Student: One glutamate on the target, a STAS/SEC14 domain-containing protein from Alphaproteobacteria, meets side chains from both halves of this antibody Fv.

The target sequence is: MLSQLEIDTQDRLCIWRIGGETSLDALRVGYAQRFEHPDWAPDLMSMSVLTRLGLGAFTPDMAVQFADFVRQCDLDHGRTASRAAIVCGDEMARALLYYWEKKATQVLGRQERSFSTEADARQWLLTGKDSRVA

The starting design is: VH: QVQLVQSGAEVKKPGASVKVSCKAFGYTKTSFFLHWVRQAPGQGLEWVGWILFALGATRYAQKFQGRVTMTRDTSISTAYMELSRLRSDDTAVYYCARGSPQSDPRAFAYWGQGTMVTVSS VL: DIQMTQSPSSVSASVGDRVTIACQASQSISSHLNWYQQRPGKAPQLLIYKASNLQSGVPSRFSGSGSGTDFTLTINSLQPEDFATYYCQQIKDYPRTFGGGTKLEIK

What surrounds that glutamate?

Tutor: Every structure and effect here comes from a model's prediction of the interface, not from measurement. Numbering is sequential along each chain; binder residues carry VH or VL, and the rest are the target's.

The glutamate, Glu36, takes hydrogen bonds from VH His35 and VL Tyr94, while VL Arg96 forms a salt bridge with it and bonds to its backbone. VH Phe33 lies against Ala32, Phe35 and Glu36. VH Leu52, VH Leu55 and VH Ala57 together cover Arg28, Val29, Ala32 and Phe69. VH Ser31 and VH Phe32 meet the helix bearing Asp76 and His77, and VL His32 meets the loop at Pro38 and Asp39.

Student: The first candidate has aspartate in place of VH Arg106, which touches Glu36, His37 and Pro38 and hydrogen-bonds to the backbone of His37, Pro38 and Trp40. Is that a gain or a loss for binding?

Tutor: A large predicted loss, with no reliable pose. Aspartate cannot donate those bonds, and it probably brings unwelcome negative charge near Glu36 and Asp39.

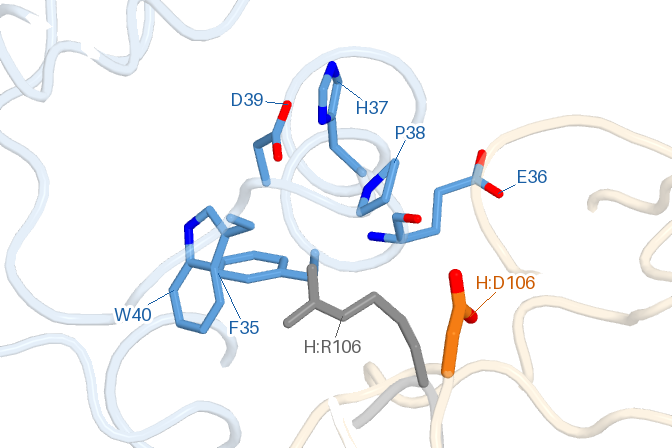
Aspartate (orange) in place of VH Arg106 (gray), with target residues Phe35 to Trp40 in blue. The close-ups each come from a single predicted structure, whose polar contacts are dashed; some don't hold up in repeat predictions, and the text doesn't count them.

Student: Take valine in place of VH Lys29, which has no steady contact, with proline in place of that same VH Arg106. How would you characterise the outcome?

Tutor: Improved binding is predicted, making this the best design so far. VH Val29 touches Asp76, VH Pro106 rests against Glu36 and Pro38, and VL Ile91 reaches Pro38. VL His32 loses its bond to the Pro38 backbone and its packing against Asp39. Nonpolar packing may outweigh the lost bonds, but neither replacement can be credited alone. Both carry forward.

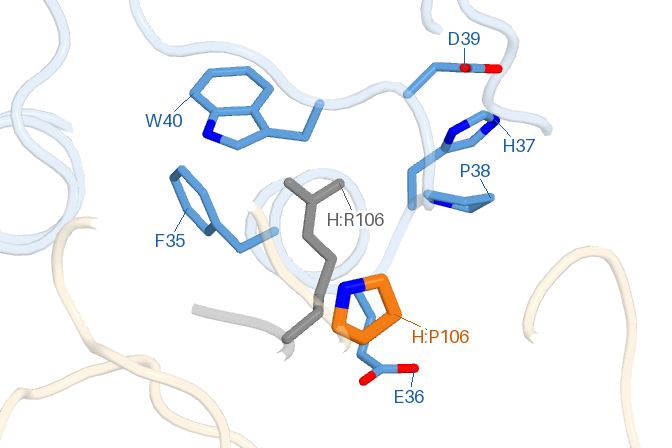
Proline in place of VH Arg106, beside target residues Phe35 to Trp40.

Student: VH Ser31 now touches Cys73 and bonds to His77, while VH Phe32 has no steady contact. With threonine in place of VH Ser31 and tyrosine in place of VH Phe32, is binding tightened or loosened?

Tutor: Seemingly neither, in the model, so neither is kept. The threonine touches Phe69, Gln72 and Cys73 and bonds to Asp76 and His77. The tyrosine lies against those last two and bonds to the Asp76 backbone, while VH Leu55 trades Phe69 for Asp25. More contacts need not mean a better design.

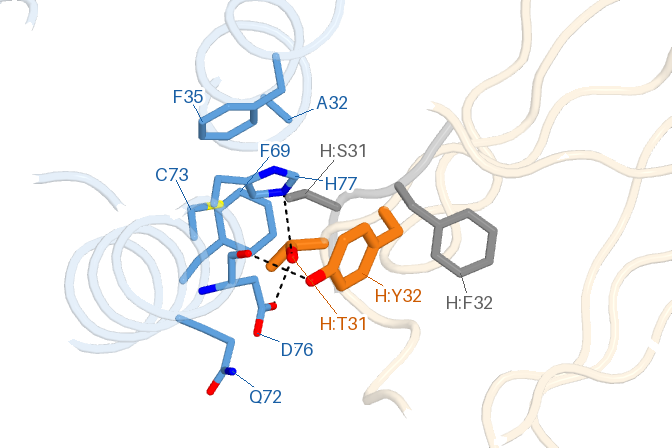
Threonine and tyrosine in place of VH Ser31 and VH Phe32, near target Cys73, Asp76 and His77.

Student: What about glycine in place of VH Pro106, which rests on Glu36 and Pro38, with leucine in place of VL Arg96, the salt-bridge partner of Glu36? Gain or loss?

Tutor: A large computed loss, and the binder cannot be placed confidently. Leucine removes the charge pairing and glycine removes the ring's packing and rigidity; either could be responsible.

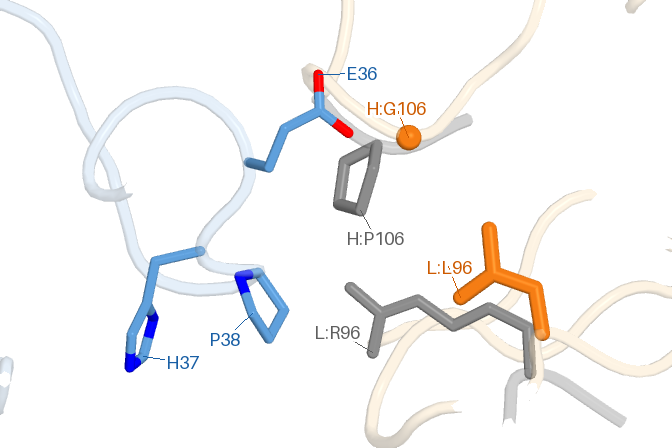
Glycine and leucine in place of VH Pro106 and VL Arg96, near target Glu36, His37 and Pro38.

Student: Characterise valine in place of VH Phe33, which touches Ala32 and Glu36, together with tyrosine in place of VL Arg96, which pairs with Glu36.

Tutor: Severely impaired binding is predicted, with no dependable pose. Glu36 would lose both an aromatic neighbour and its countercharge, a plausible cause, though the effects are not separated.

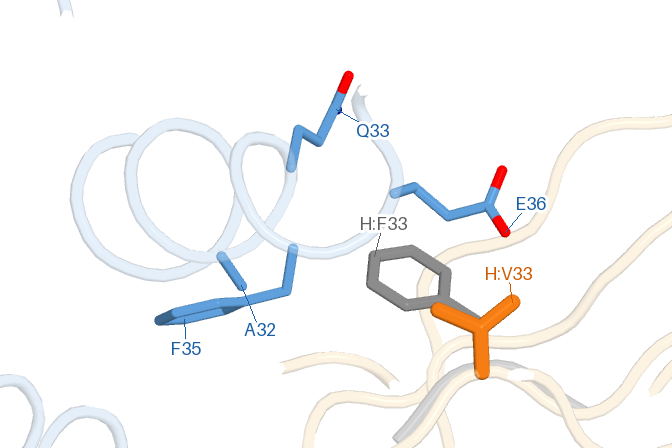
Valine in place of VH Phe33, laid onto the earlier design's pose beside target Ala32, Gln33, Phe35 and Glu36.

Student: Suppose arginine returns in place of VH Pro106, against Glu36 and Pro38, with phenylalanine in place of VL Tyr94, which bonds to Glu36. Tightened or loosened?

Tutor: Greatly loosened, by the look of the prediction, and no clear pose emerges. The starting design accommodates that arginine, so suspicion falls on the missing tyrosine hydroxyl, without proof.

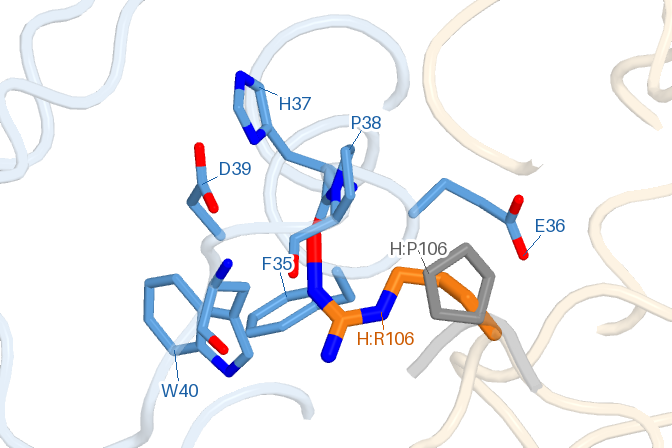
Arginine in place of VH Pro106, beside target residues Phe35 to Trp40.

Student: Is it a gain or a loss to put threonine in place of VL Ile91, which touches Pro38, and tyrosine in place of VL Arg96, the partner of Glu36?

Tutor: A large predicted loss, again without a trustworthy pose. Tyrosine cannot supply the salt bridge, and threonine offers Pro38 less nonpolar surface. Both may contribute.

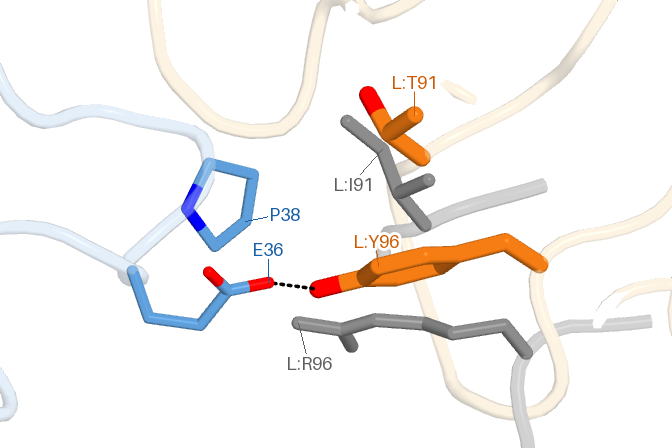
Threonine and tyrosine in place of VL Ile91 and VL Arg96, with target Glu36 and Pro38.

Student: Consider glycine in place of VH Ser31, which contacts Cys73 and His77, plus tryptophan in place of VH Arg59, which has no steady contact. What is the outcome?

Tutor: Impaired binding, as modelled. Glycine bonds to His77 through its own backbone but leaves Cys73 untouched, and the tryptophan finds no lasting partner. Losing the serine side chain is a likely, but unisolated, cause.

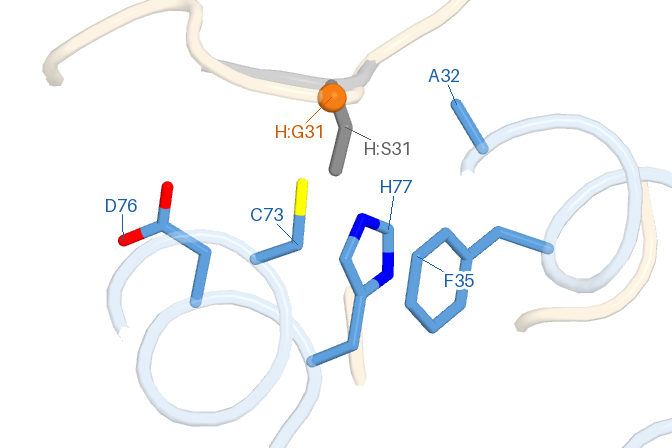
Glycine in place of VH Ser31, near target Cys73, Asp76 and His77.

Student: With only tyrosine in place of VH Phe32, which lacks steady contact in the best design so far, is binding tightened or loosened?

Tutor: Much loosened, the model suggests. Tyrosine again meets Asp76 and His77 and bonds to the Asp76 backbone. The VH Ser31 backbone gains a bond to His77, while VH Leu55 leaves Phe69. These contacts do not explain so large a drop. Since the earlier pairing with VH Thr31 comes out level, threonine seems to offset the cost.

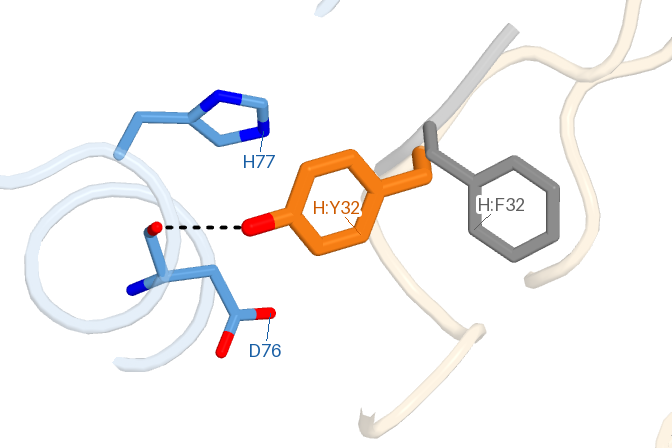
Tyrosine in place of VH Phe32, with target Asp76 and His77.

Student: And methionine in place of VL Ile91, the neighbour of Pro38: gain or loss?

Tutor: A predicted loss. Methionine only grazes Pro38, suggesting that branched isoleucine fits that ring better than a longer, flexible chain.

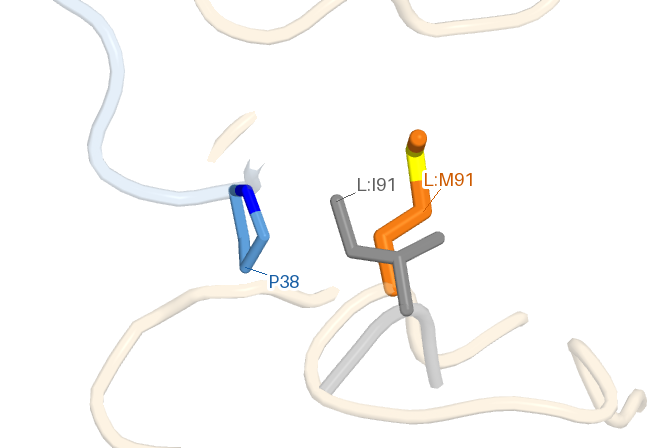
Methionine in place of VL Ile91, beside target Pro38.

Student: Characterise histidine in place of VH Pro106, which sits against Glu36 and Pro38.

Tutor: Sharply impaired binding is expected, with no settled pose. This single replacement shows the position's sensitivity. A polar aromatic ring may fit poorly where proline nestles.

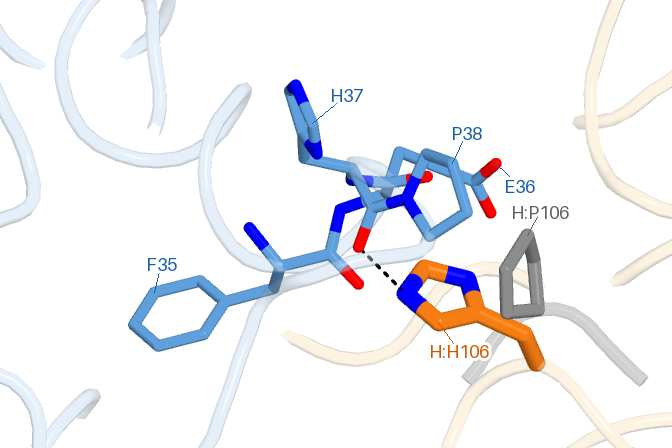
Histidine in place of VH Pro106, near target residues Phe35 to Pro38.

Student: Take asparagine in place of VH Phe33, which covers Ala32 and Glu36, and tyrosine in place of VH Pro106, against Glu36 and Pro38. Tighter or looser?

Tutor: Far looser, by prediction, and the placement is uncertain. Asparagine gives up a broad packing surface, while tyrosine may crowd the target's loop. The blame cannot be divided.

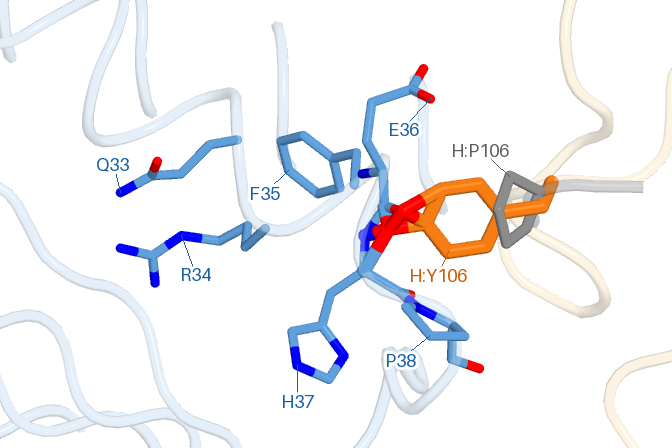
Tyrosine in place of VH Pro106, near target residues Gln33 to Pro38.

Student: Another candidate has phenylalanine in place of VH Tyr27, which grazes Asp76, and leucine in place of VH Pro106, on Glu36 and Pro38. Gain or loss?

Tutor: Seemingly a wash in the model, so the best design so far stands. VH Phe27 makes no steady contact, and leucine keeps both of proline's. VH Trp50 gains packing and a hydrogen bond with Glu36, VL His32 settles against Asp39, and VL Ile91 leaves Pro38. An aliphatic side chain can apparently stand in for proline here.

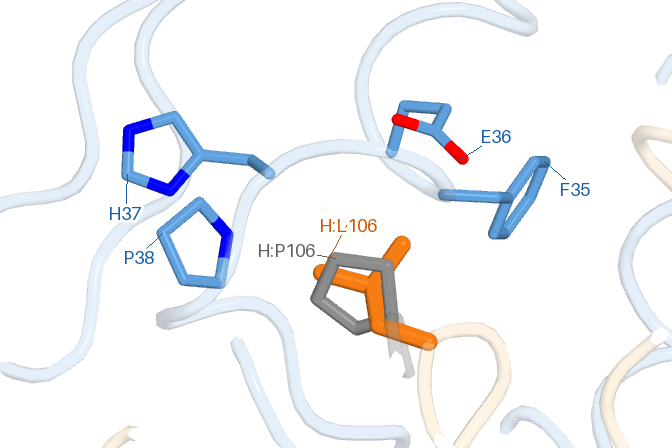
Leucine in place of VH Pro106, near target residues Phe35 to Pro38.

Student: How would you characterise that same leucine in place of VH Pro106, now with histidine in place of VL Arg96, the countercharge to Glu36?

Tutor: Impaired binding, as computed. Leucine still touches Glu36 and Pro38, but VL His96 has no steady contact, VH His35 loses its bond to Glu36, and VL Ile91 leaves Pro38. New packing of VH Phe32 against Asp76, VH Trp50 against Glu36 and VL His32 against Asp39 does not compensate. With leucine tolerated in the previous candidate, the lost arginine is the likelier cause.

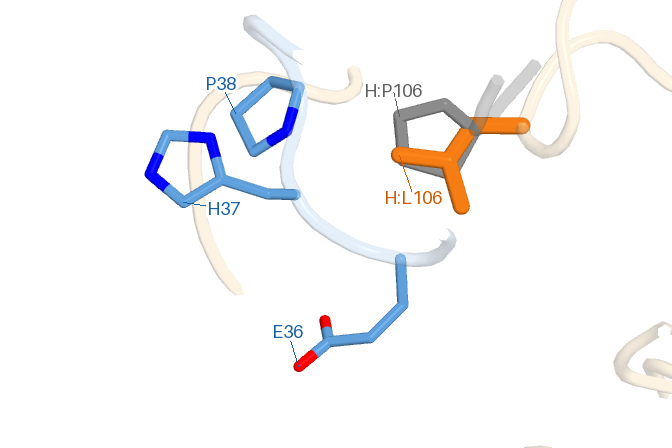
Leucine in place of VH Pro106, with target Glu36, His37 and Pro38.

Student: With threonine in place of both VL Asn53, which has no steady contact, and VL Lys92, which brushes Pro38, is binding tightened or loosened?

Tutor: Tightened, by the look of the prediction, and both join the best design so far. VL Thr53 makes no steady contact either, and VL Thr92 only brushes Pro38. VL His32 gains packing against Asp39, perhaps through a small loop adjustment, but the contacts explain little and neither replacement is isolated.

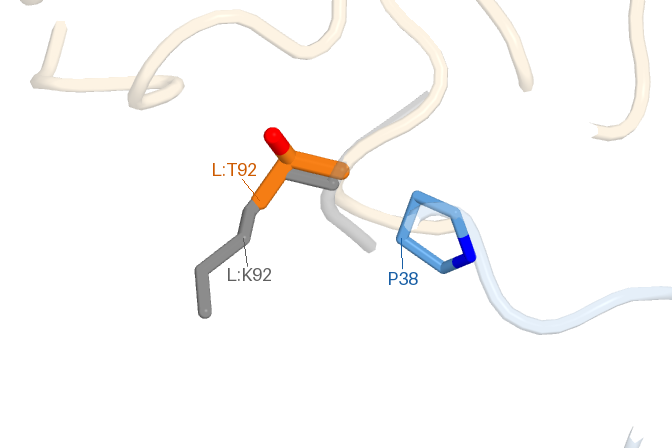
Threonine in place of VL Lys92, beside target Pro38.

Student: In that design, VH Phe32 lies against Asp76 and His77, and VH Phe33 against Ala32, Phe35 and Glu36. Is glutamine in place of VH Phe32, with tyrosine in place of VH Phe33, a gain or a loss?

Tutor: A large predicted loss, with no convincing pose. Both add polar groups where plain rings pack, which may be costly without suitable hydrogen-bond partners. Either could dominate.

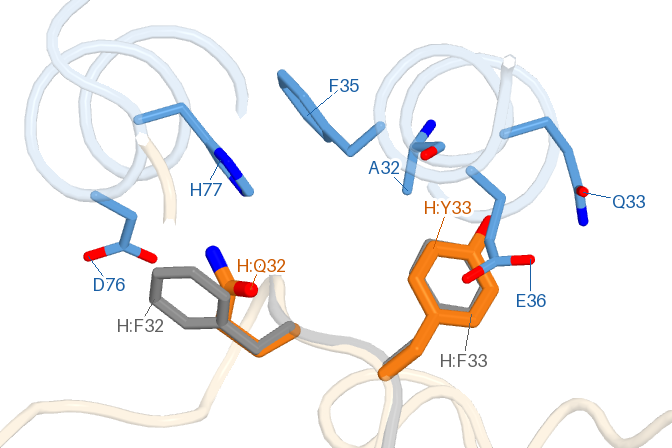
Glutamine and tyrosine in place of VH Phe32 and VH Phe33, near target Ala32, Glu36, Asp76 and His77.

Student: VH Ser31 now touches Phe35 and bonds to Asp76 and His77. Characterise threonine in place of VH Ser31 on its own.

Tutor: Improved binding is predicted, and the replacement is kept. Threonine bonds to Asp76 and His77 through both side chain and backbone, and packs against Phe69, Gln72 and Cys73 rather than Phe35. VH Pro101 reaches His77, while VH Phe33 leaves Phe35. The added methyl probably fills space along the helix while the hydroxyl preserves the bonding.

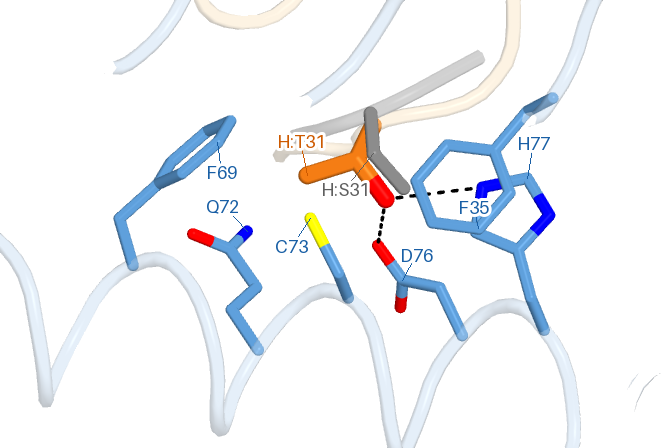
Threonine in place of VH Ser31, near target Phe69, Gln72, Cys73, Asp76 and His77.

Student: Which design comes out best overall?

Tutor: The one with this sequence: VH: QVQLVQSGAEVKKPGASVKVSCKAFGYTVTTFFLHWVRQAPGQGLEWVGWILFALGATRYAQKFQGRVTMTRDTSISTAYMELSRLRSDDTAVYYCARGSPQSDPPAFAYWGQGTMVTVSS VL: DIQMTQSPSSVSASVGDRVTIACQASQSISSHLNWYQQRPGKAPQLLIYKASTLQSGVPSRFSGSGSGTDFTLTINSLQPEDFATYYCQQITDYPRTFGGGTKLEIK

It carries VH Val29, VH Thr31, VH Pro106, VL Thr53 and VL Thr92. Its predicted binding is far better than the starting design's, and its interface is confidently modelled.

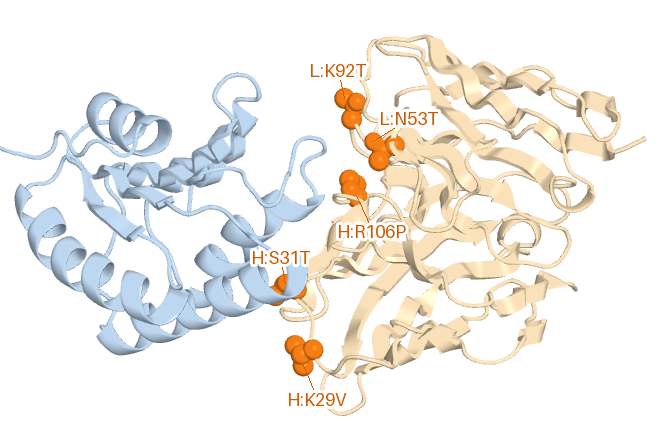
The whole final complex, with the target pale blue, the binder pale orange and side chains that differ from the start as orange spheres.

Student: So what does this target want from a binder?

Tutor: The predictions favor surrounding Glu36 with a positive charge from VL Arg96, hydrogen-bond donors from VL Tyr94 and VH His35, and a plain aromatic ring from VH Phe33, though that evidence comes from contacts and paired replacements. At Asp76 and His77 they favor the hydroxyl and methyl of VH Thr31, beside VH Phe32. Around Glu36 and Pro38 they favor aliphatic packing from VL Ile91 and from proline, or perhaps leucine, at VH position 106. The best design also sets VH Pro105 against Phe35 and Trp40, bonds VL His32 to Asp39, and keeps the nonpolar cover of VH Leu52, VH Leu55 and VH Ala57.

They disfavor aspartate or histidine at VH position 106, methionine in place of VL Ile91, tyrosine alone in place of VH Phe32, and every tested combination that replaces VL Arg96, VL Tyr94 or VH Phe33.